# Shaping a minibinder against a Sphingopyxis cytidine deaminase

The target was a cytidine deaminase from an unclassified Sphingopyxis: MTEARDELIVAARDAASRAYAPYSGFHVGAALLLKNGDVVTGANVENASYGLTLCAETAAVAKIANEGWIGELAEVAIIGGRPDGDALLGSDPVNPCGRCRQILNEAAERSQTDILVHCASGDGMTVKTYKLSELLPAAFGPKDLGLIGD

The starting design was a 92-residue minibinder: SKMIKLYIRAGRLIKKALEKMKRKGKIDKALVRQYGLVIVRIILRMNGIDSEEEVDKRFEEIANKFDTLKELLNYLIELVKEVIKVLEELNN

Predicted starting complex, target first:
Amino acid sequence: MTEARDELIVAARDAASRAYAPYSGFHVGAALLLKNGDVVTGANVENASYGLTLCAETAAVAKIANEGWIGELAEVAIIGGRPDGDALLGSDPVNPCGRCRQILNEAAERSQTDILVHCASGDGMTVKTYKLSELLPAAFGPKDLGLIGD
Amino acid sequence: SKMIKLYIRAGRLIKKALEKMKRKGKIDKALVRQYGLVIVRIILRMNGIDSEEEVDKRFEEIANKFDTLKELLNYLIELVKEVIKVLEELNN
């Protein structure tokens, strides 16, 4: 367990409260820890065309990319569930989807870090932590296109 | 330090969440416990103690001092305010 895990989950839960999820009712928040200790968050943004939905992780990575911080990623926390007042329901950890694993990999390779990804259940009682390489083995990324060295 | 920045942010978010519960009058016991554990963990780490057993023990000691969840909530709000103040002084 890292010193940042639970604090990042607090930030991810707060971000989930700002989700736009009128179609599913399922709120997801993501918190990105940067190497300098700053935290950048995102929440899911649903669309009537479901294929256009943006995951919380994607929203957060877009923010760091637009600020020029794509190479500064250190650690990630994700939480999700159905809201019930101020709480999120759910006992199963929320994992990033395949698309978001690829998006996180872009930032992780640029950051030269095999980042930790903390996946929390909505109730906060269960957290499963992965290295990104466990979630997306043999990933395609900037190294494969010669943008960064091994 | 980068950990101090993270602790300040977590503290501010916890304070906001606890104050919202108080304002609405709808208090989630499990979430209060989760936030309380985070507050205690930050305090213990600031004092060089990195032990989940001590975090659990210290939180239960705090929680057992109060007869109601509302009293515990009010205490945790004031505790986190003080933690944020100390952290902000260390960060300067």

The site centred on the target's helix from A4 to R18, with neighbouring strands and loops at L33 to T41, D84 to A87, and D123 and G124. The binder faced it with its first two helices. Nothing was tested at the bench: every structure and every effect on binding came from a model. Each trial made substitutions in the binder's parent sequence, the best design up to that point.

## Around target D14, D86 and D123

Trial 1 made K16R, at a helix 1 lysine that formed a salt bridge with target D14 but lay near the positive target R18. Predicted binding was about unchanged, so the parent stayed. Arginine inherited both the attraction and the repulsion.

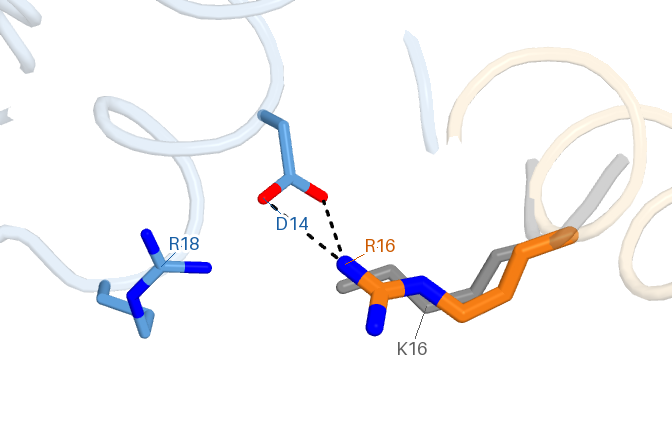
K16R beside target D14 and R18, with the old side chain gray, the new one orange and target residues blue, as in every close-up. The close-ups each come from a single predicted structure, whose polar contacts are dashed; the discussion ignores those that don't recur across predictions.

Trial 2 combined K20R, where the helix 1 lysine packed against target D86 in a salt bridge, with M46I, in helix 2 without steady target contact. The variant was predicted to bind more tightly and became the parent. R20 kept the bridge and I46 stayed off the interface, while binder K26 gained a bridge to target D84 and binder L31 reached target D86. A closer fit there may explain the gain, but neither substitution was isolated.

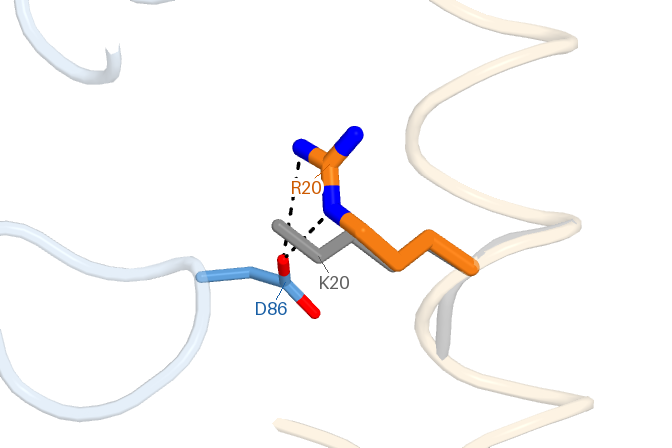
K20R beside target D86.

Trial 3 paired M21L with Q34H. M21, in helix 1, grazed target D86; Q34, in helix 2, hydrogen-bonded to target R13 and the D123 backbone and lay against G124. This design was predicted to bind far more weakly and was dropped. L21 packed against target D86, but H34 made neither hydrogen bond, perhaps because its rigid ring could not stand in for a flexible amide.

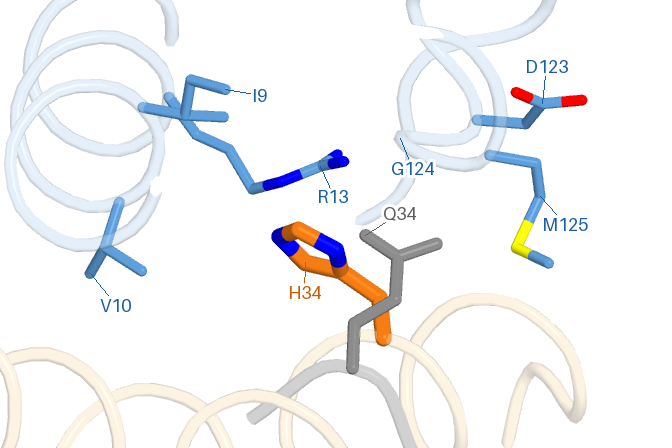
Q34H among target I9, V10, R13, D123, G124 and M125.

## The target's first helix and its flanks

Trial 4 made R9Y, at a helix 1 arginine resting on target V39. The resulting design, predicted to bind far more tightly, became the parent. Tyrosine covered both target A11 and V39, and binder L6 gained contact with target L33. An aromatic ring probably suited this nonpolar patch between helix and strand better than a charged group.

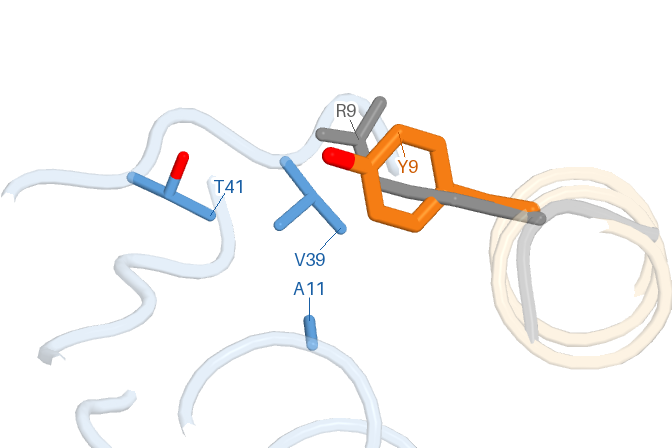
R9Y beside target A11, V39 and T41.

Trial 5 tried D28S, at a loop residue brushing target A87, and Q34N, shortening the amide that bonded to target R13 and D123. Predicted binding hardly moved, and the parent stayed. S28 still only brushed target A87. N34 lost the bond to target R13 but kept its D123 and G124 contacts, suggesting that these mattered more.

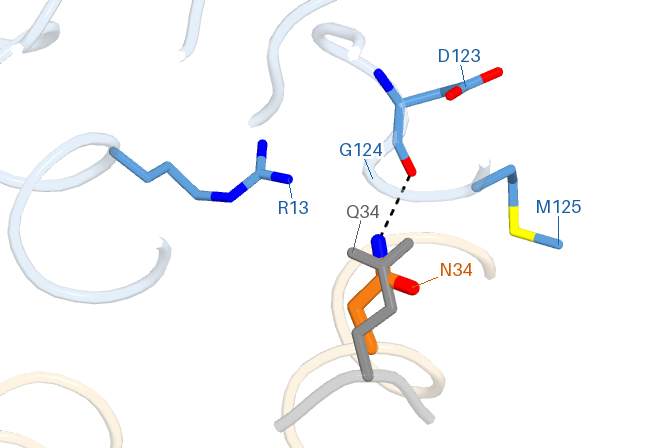
Q34N beside target R13, D123, G124 and M125.

Trial 6 introduced L13R, where the helix 1 leucine covered target V10, A11 and D14, and K16N, replacing the lysine bridged to D14. The variant was predicted to bind about as well as the parent, which was kept. N16 lost steady contact, while the new arginine gave up target V10 and A11 but took over the D14 bridge. Gains and losses may have cancelled.

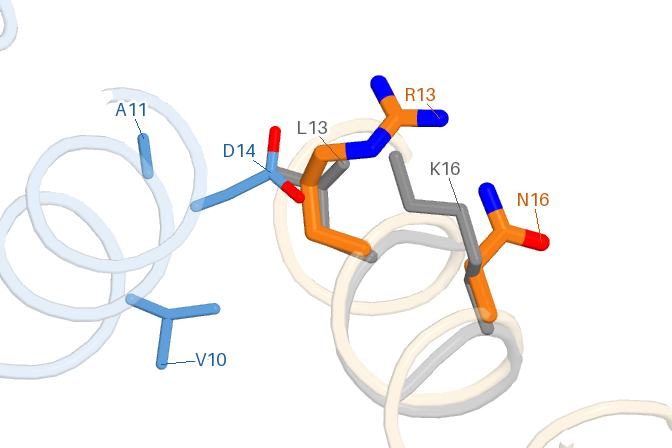
L13R and K16N near target V10, A11 and D14.

Trial 7 joined L31K, at a helix 2 leucine packed against target R13 and D86, with Q34Y, at the glutamine bonded to target R13 and D123. The pair was predicted to bind far more weakly and was discarded. K31 only skimmed target D86 and A87, and Y34 lay on target V10 and R13 without the hydrogen bonds. Either loss could have been responsible.

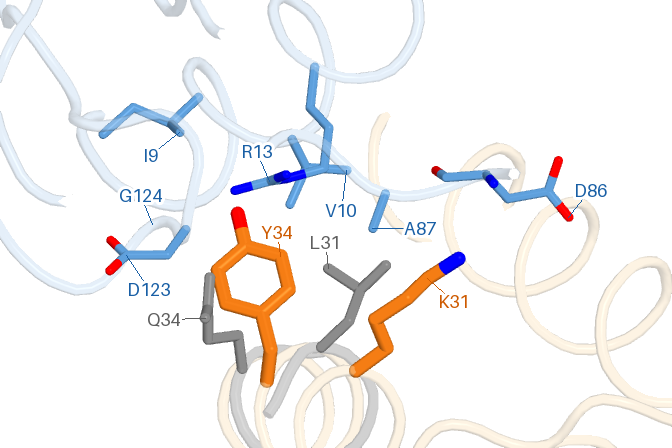
Q34Y and L31K near target V10, R13, D86, A87 and D123.

Trial 8 made Y7K and I14G in helix 1, where the old residues rested on target E7 and V10 respectively. The parent stayed, as the variant was predicted to bind much more weakly. K7 gained a salt bridge to target E7, but G14 scarcely reached V10. Glycine removes packing and tends to destabilize helices, which may have outweighed the bridge, though losing the tyrosine could also have hurt.

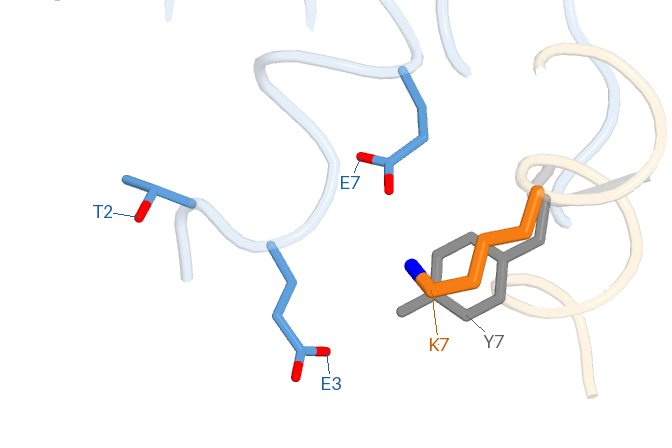
Y7K beside target T2, E3 and E7.

Trial 9 combined Y9I, at the ring covering target A11 and V39, with R45W, at a helix 2 arginine that bonded to the target's E3 backbone and bridged to E7. This variant was predicted to bind far more weakly and was set aside. I9 no longer reached target A11, and W45 lost both polar links; each loss plausibly contributed.

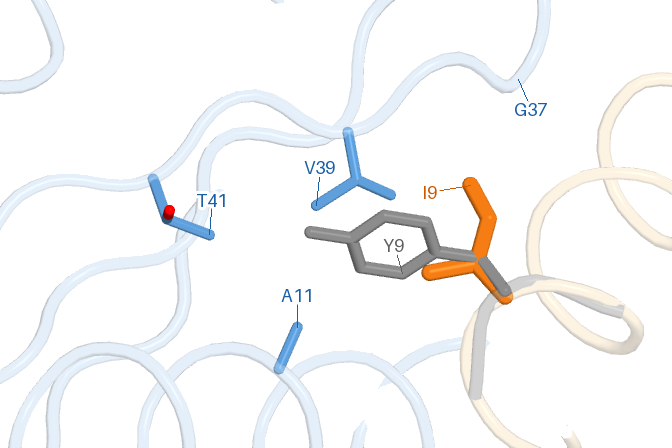
Y9I beside target A11, G37, V39 and T41.

## Target K35 to G37 and the acidic edges

Trial 10 made K2R, at the start of helix 1, where lysine bonded to the target's K35 backbone and lay against N36 and G37. Binding was predicted to stay much the same, and the parent remained. Arginine kept the packing without the hydrogen bond, so that bond probably added little.

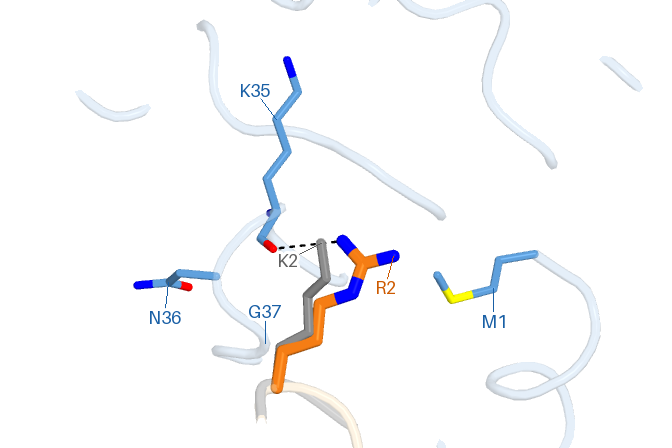
K2R beside target M1, K35, N36 and G37.

Trial 11 paired K2E, at that same lysine, with Q34R, at the glutamine linking target R13 and D123. It was predicted to bind far more weakly and was dropped. The model could not place the binder reliably, leaving no contacts to interpret. Repulsion between binder E2 and target D38, or binder R34 and target R13, was only a possibility.

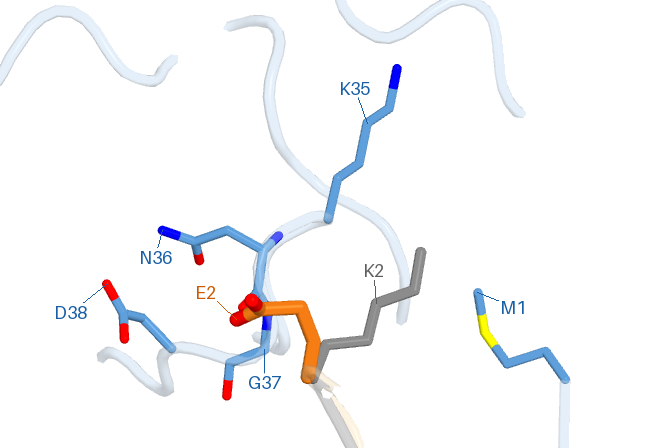
K2E laid onto the parent's pose, near target K35, N36, G37 and D38.

Trial 12 repeated K2R, at the lysine against target K35 to G37, and added A17S, at a helix 1 alanine with no steady target contact. The design was predicted to bind more tightly, and both substitutions entered the parent. R2 packed only against target G37, while S17 hydrogen-bonded to target D86 and binder K26 settled against target D84 and G85. Since K2R alone had been neutral, the serine's new bond was the likely source of the gain.

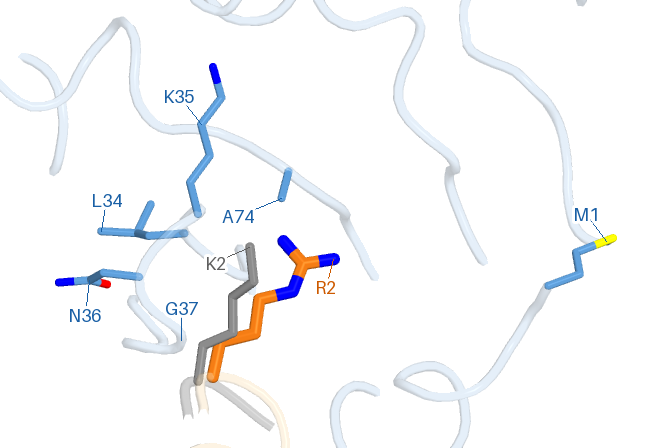
K2R near target L34, K35, N36, G37 and A74.

Trial 13 made S17D, at the serine bonded to target D86, and R41E, at a helix 2 arginine bridged to target D6. Predicted to bind far more weakly, the variant was discarded. Both links vanished, leaving D17 near target D14 and E41 near target D6 and E7. Repulsion between acids was the probable cause, though the two shares could not be separated.

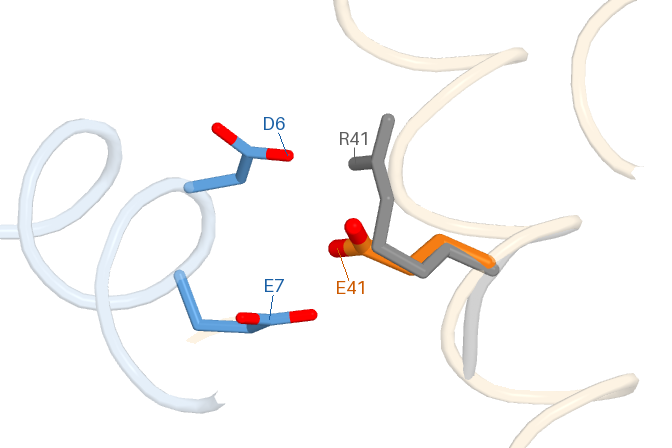
R41E beside target D6 and E7.

Trial 14 combined Y7R, at the tyrosine on target E7, with D28V, at the loop aspartate that touched target A87 and lay near D84. This design was predicted to bind much more weakly, so the parent stayed. No dependable bound arrangement emerged, and contacts could not explain the result.

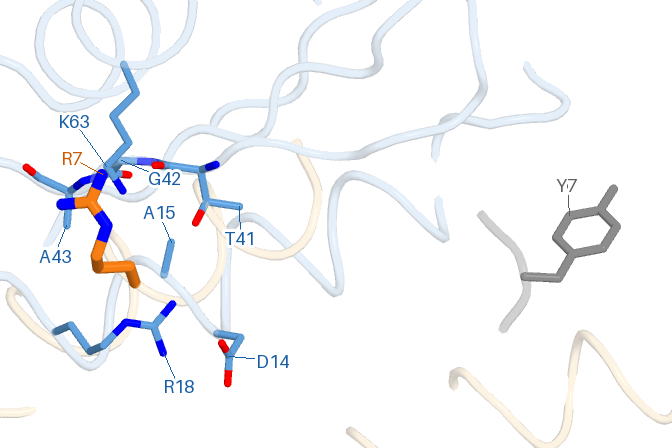
Y7R laid onto the parent's pose, with target D14, R18, T41 and K63 among the residues drawn.

Trial 15 tried L6F, at a helix 1 leucine against target A4, E7 and L33, and R45P, at the arginine holding target E3 and E7. The variant was predicted to bind more weakly and was not kept. F6 added target L8 and V39, but P45 lost steady contact and binder Y9 slipped off target A11. The lost polar links, a helix disturbed by proline or crowding by phenylalanine could each have contributed.

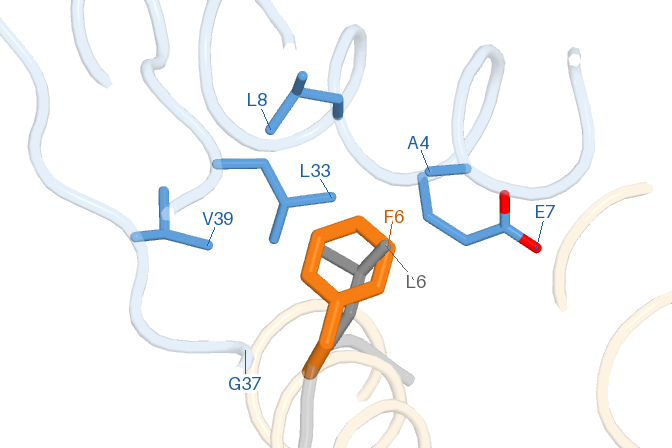
L6F among target A4, E7, L8, L33, G37 and V39.

Trial 16 made K16R, at the lysine bridged to target D14, and M21R, at the methionine now packed against target D86. The pair was predicted to bind far more weakly and was dropped. R21 bonded to the target's D86 backbone, but R16 lost steady contact, and binder S17 and K26 lost their links to target D86 and D84. K16R had been neutral in an earlier parent, so disruption by M21R seemed the likelier cause.

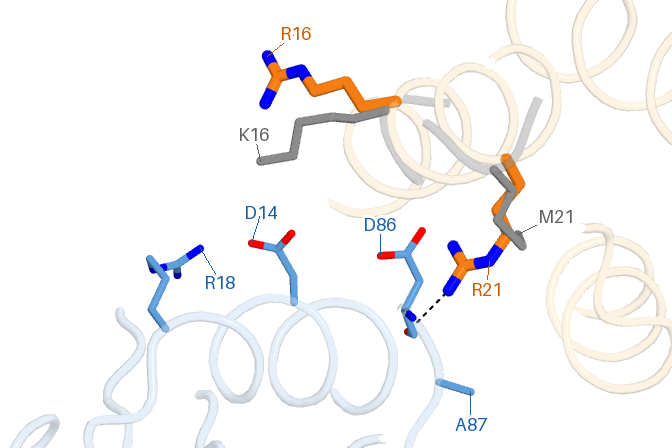
M21R and K16R near target D14, R18, D86 and A87.

Trial 17 paired M21K, again beside target D86, with L31S, at the leucine against target R13, D86 and A87. The parent stayed, because this variant was predicted to bind far more weakly. K21 only grazed target D86, S31 lost steady contact, and the links from binder S17 and K26 disappeared. The two nonpolar side chains may have been holding this region in place.

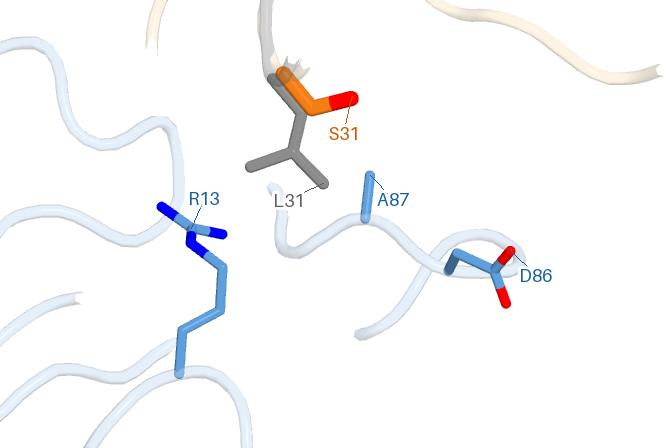
L31S near target R13, D86 and A87.

## The whole interface

The best design came from trial 12 and carried K2R, R9Y, A17S, K20R and M46I. It had a confidently modelled interface and was predicted to bind far more tightly than the start.

Its sequence was: SRMIKLYIYAGRLIKKSLERMKRKGKIDKALVRQYGLVIVRIILRINGIDSEEEVDKRFEEIANKFDTLKELLNYLIELVKEVIKVLEELNN

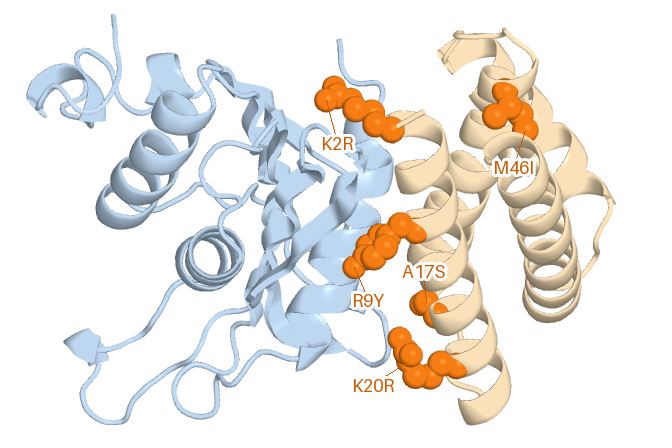
The final complex, with the target pale blue, the binder pale orange and side chains that differ from the start as orange spheres.

The predictions favored a nonpolar centre, with tyrosine at binder position 9 over target A11 and V39, supported by binder L6 and I14. Around target D84 to A87, they favored a small hydrogen-bond donor at binder position 17, basic residues at 20 and 26, and nonpolar M21 and L31. Binder position 34 suited an amide reaching the target's D123 backbone, and arginines at 41 and 45 matched target D6 and E7. Binder positions 2 and 16 accepted lysine or arginine when changed alone.

The predictions disfavored acids facing the target's acids, rings or arginine at binder position 34, glycine or proline in the contacting helices, and replacing binder Y7, M21 or L31, although all these warnings came from paired substitutions. A new salt bridge or hydrogen bond did not ensure tighter predicted binding when established contacts were lost along with it.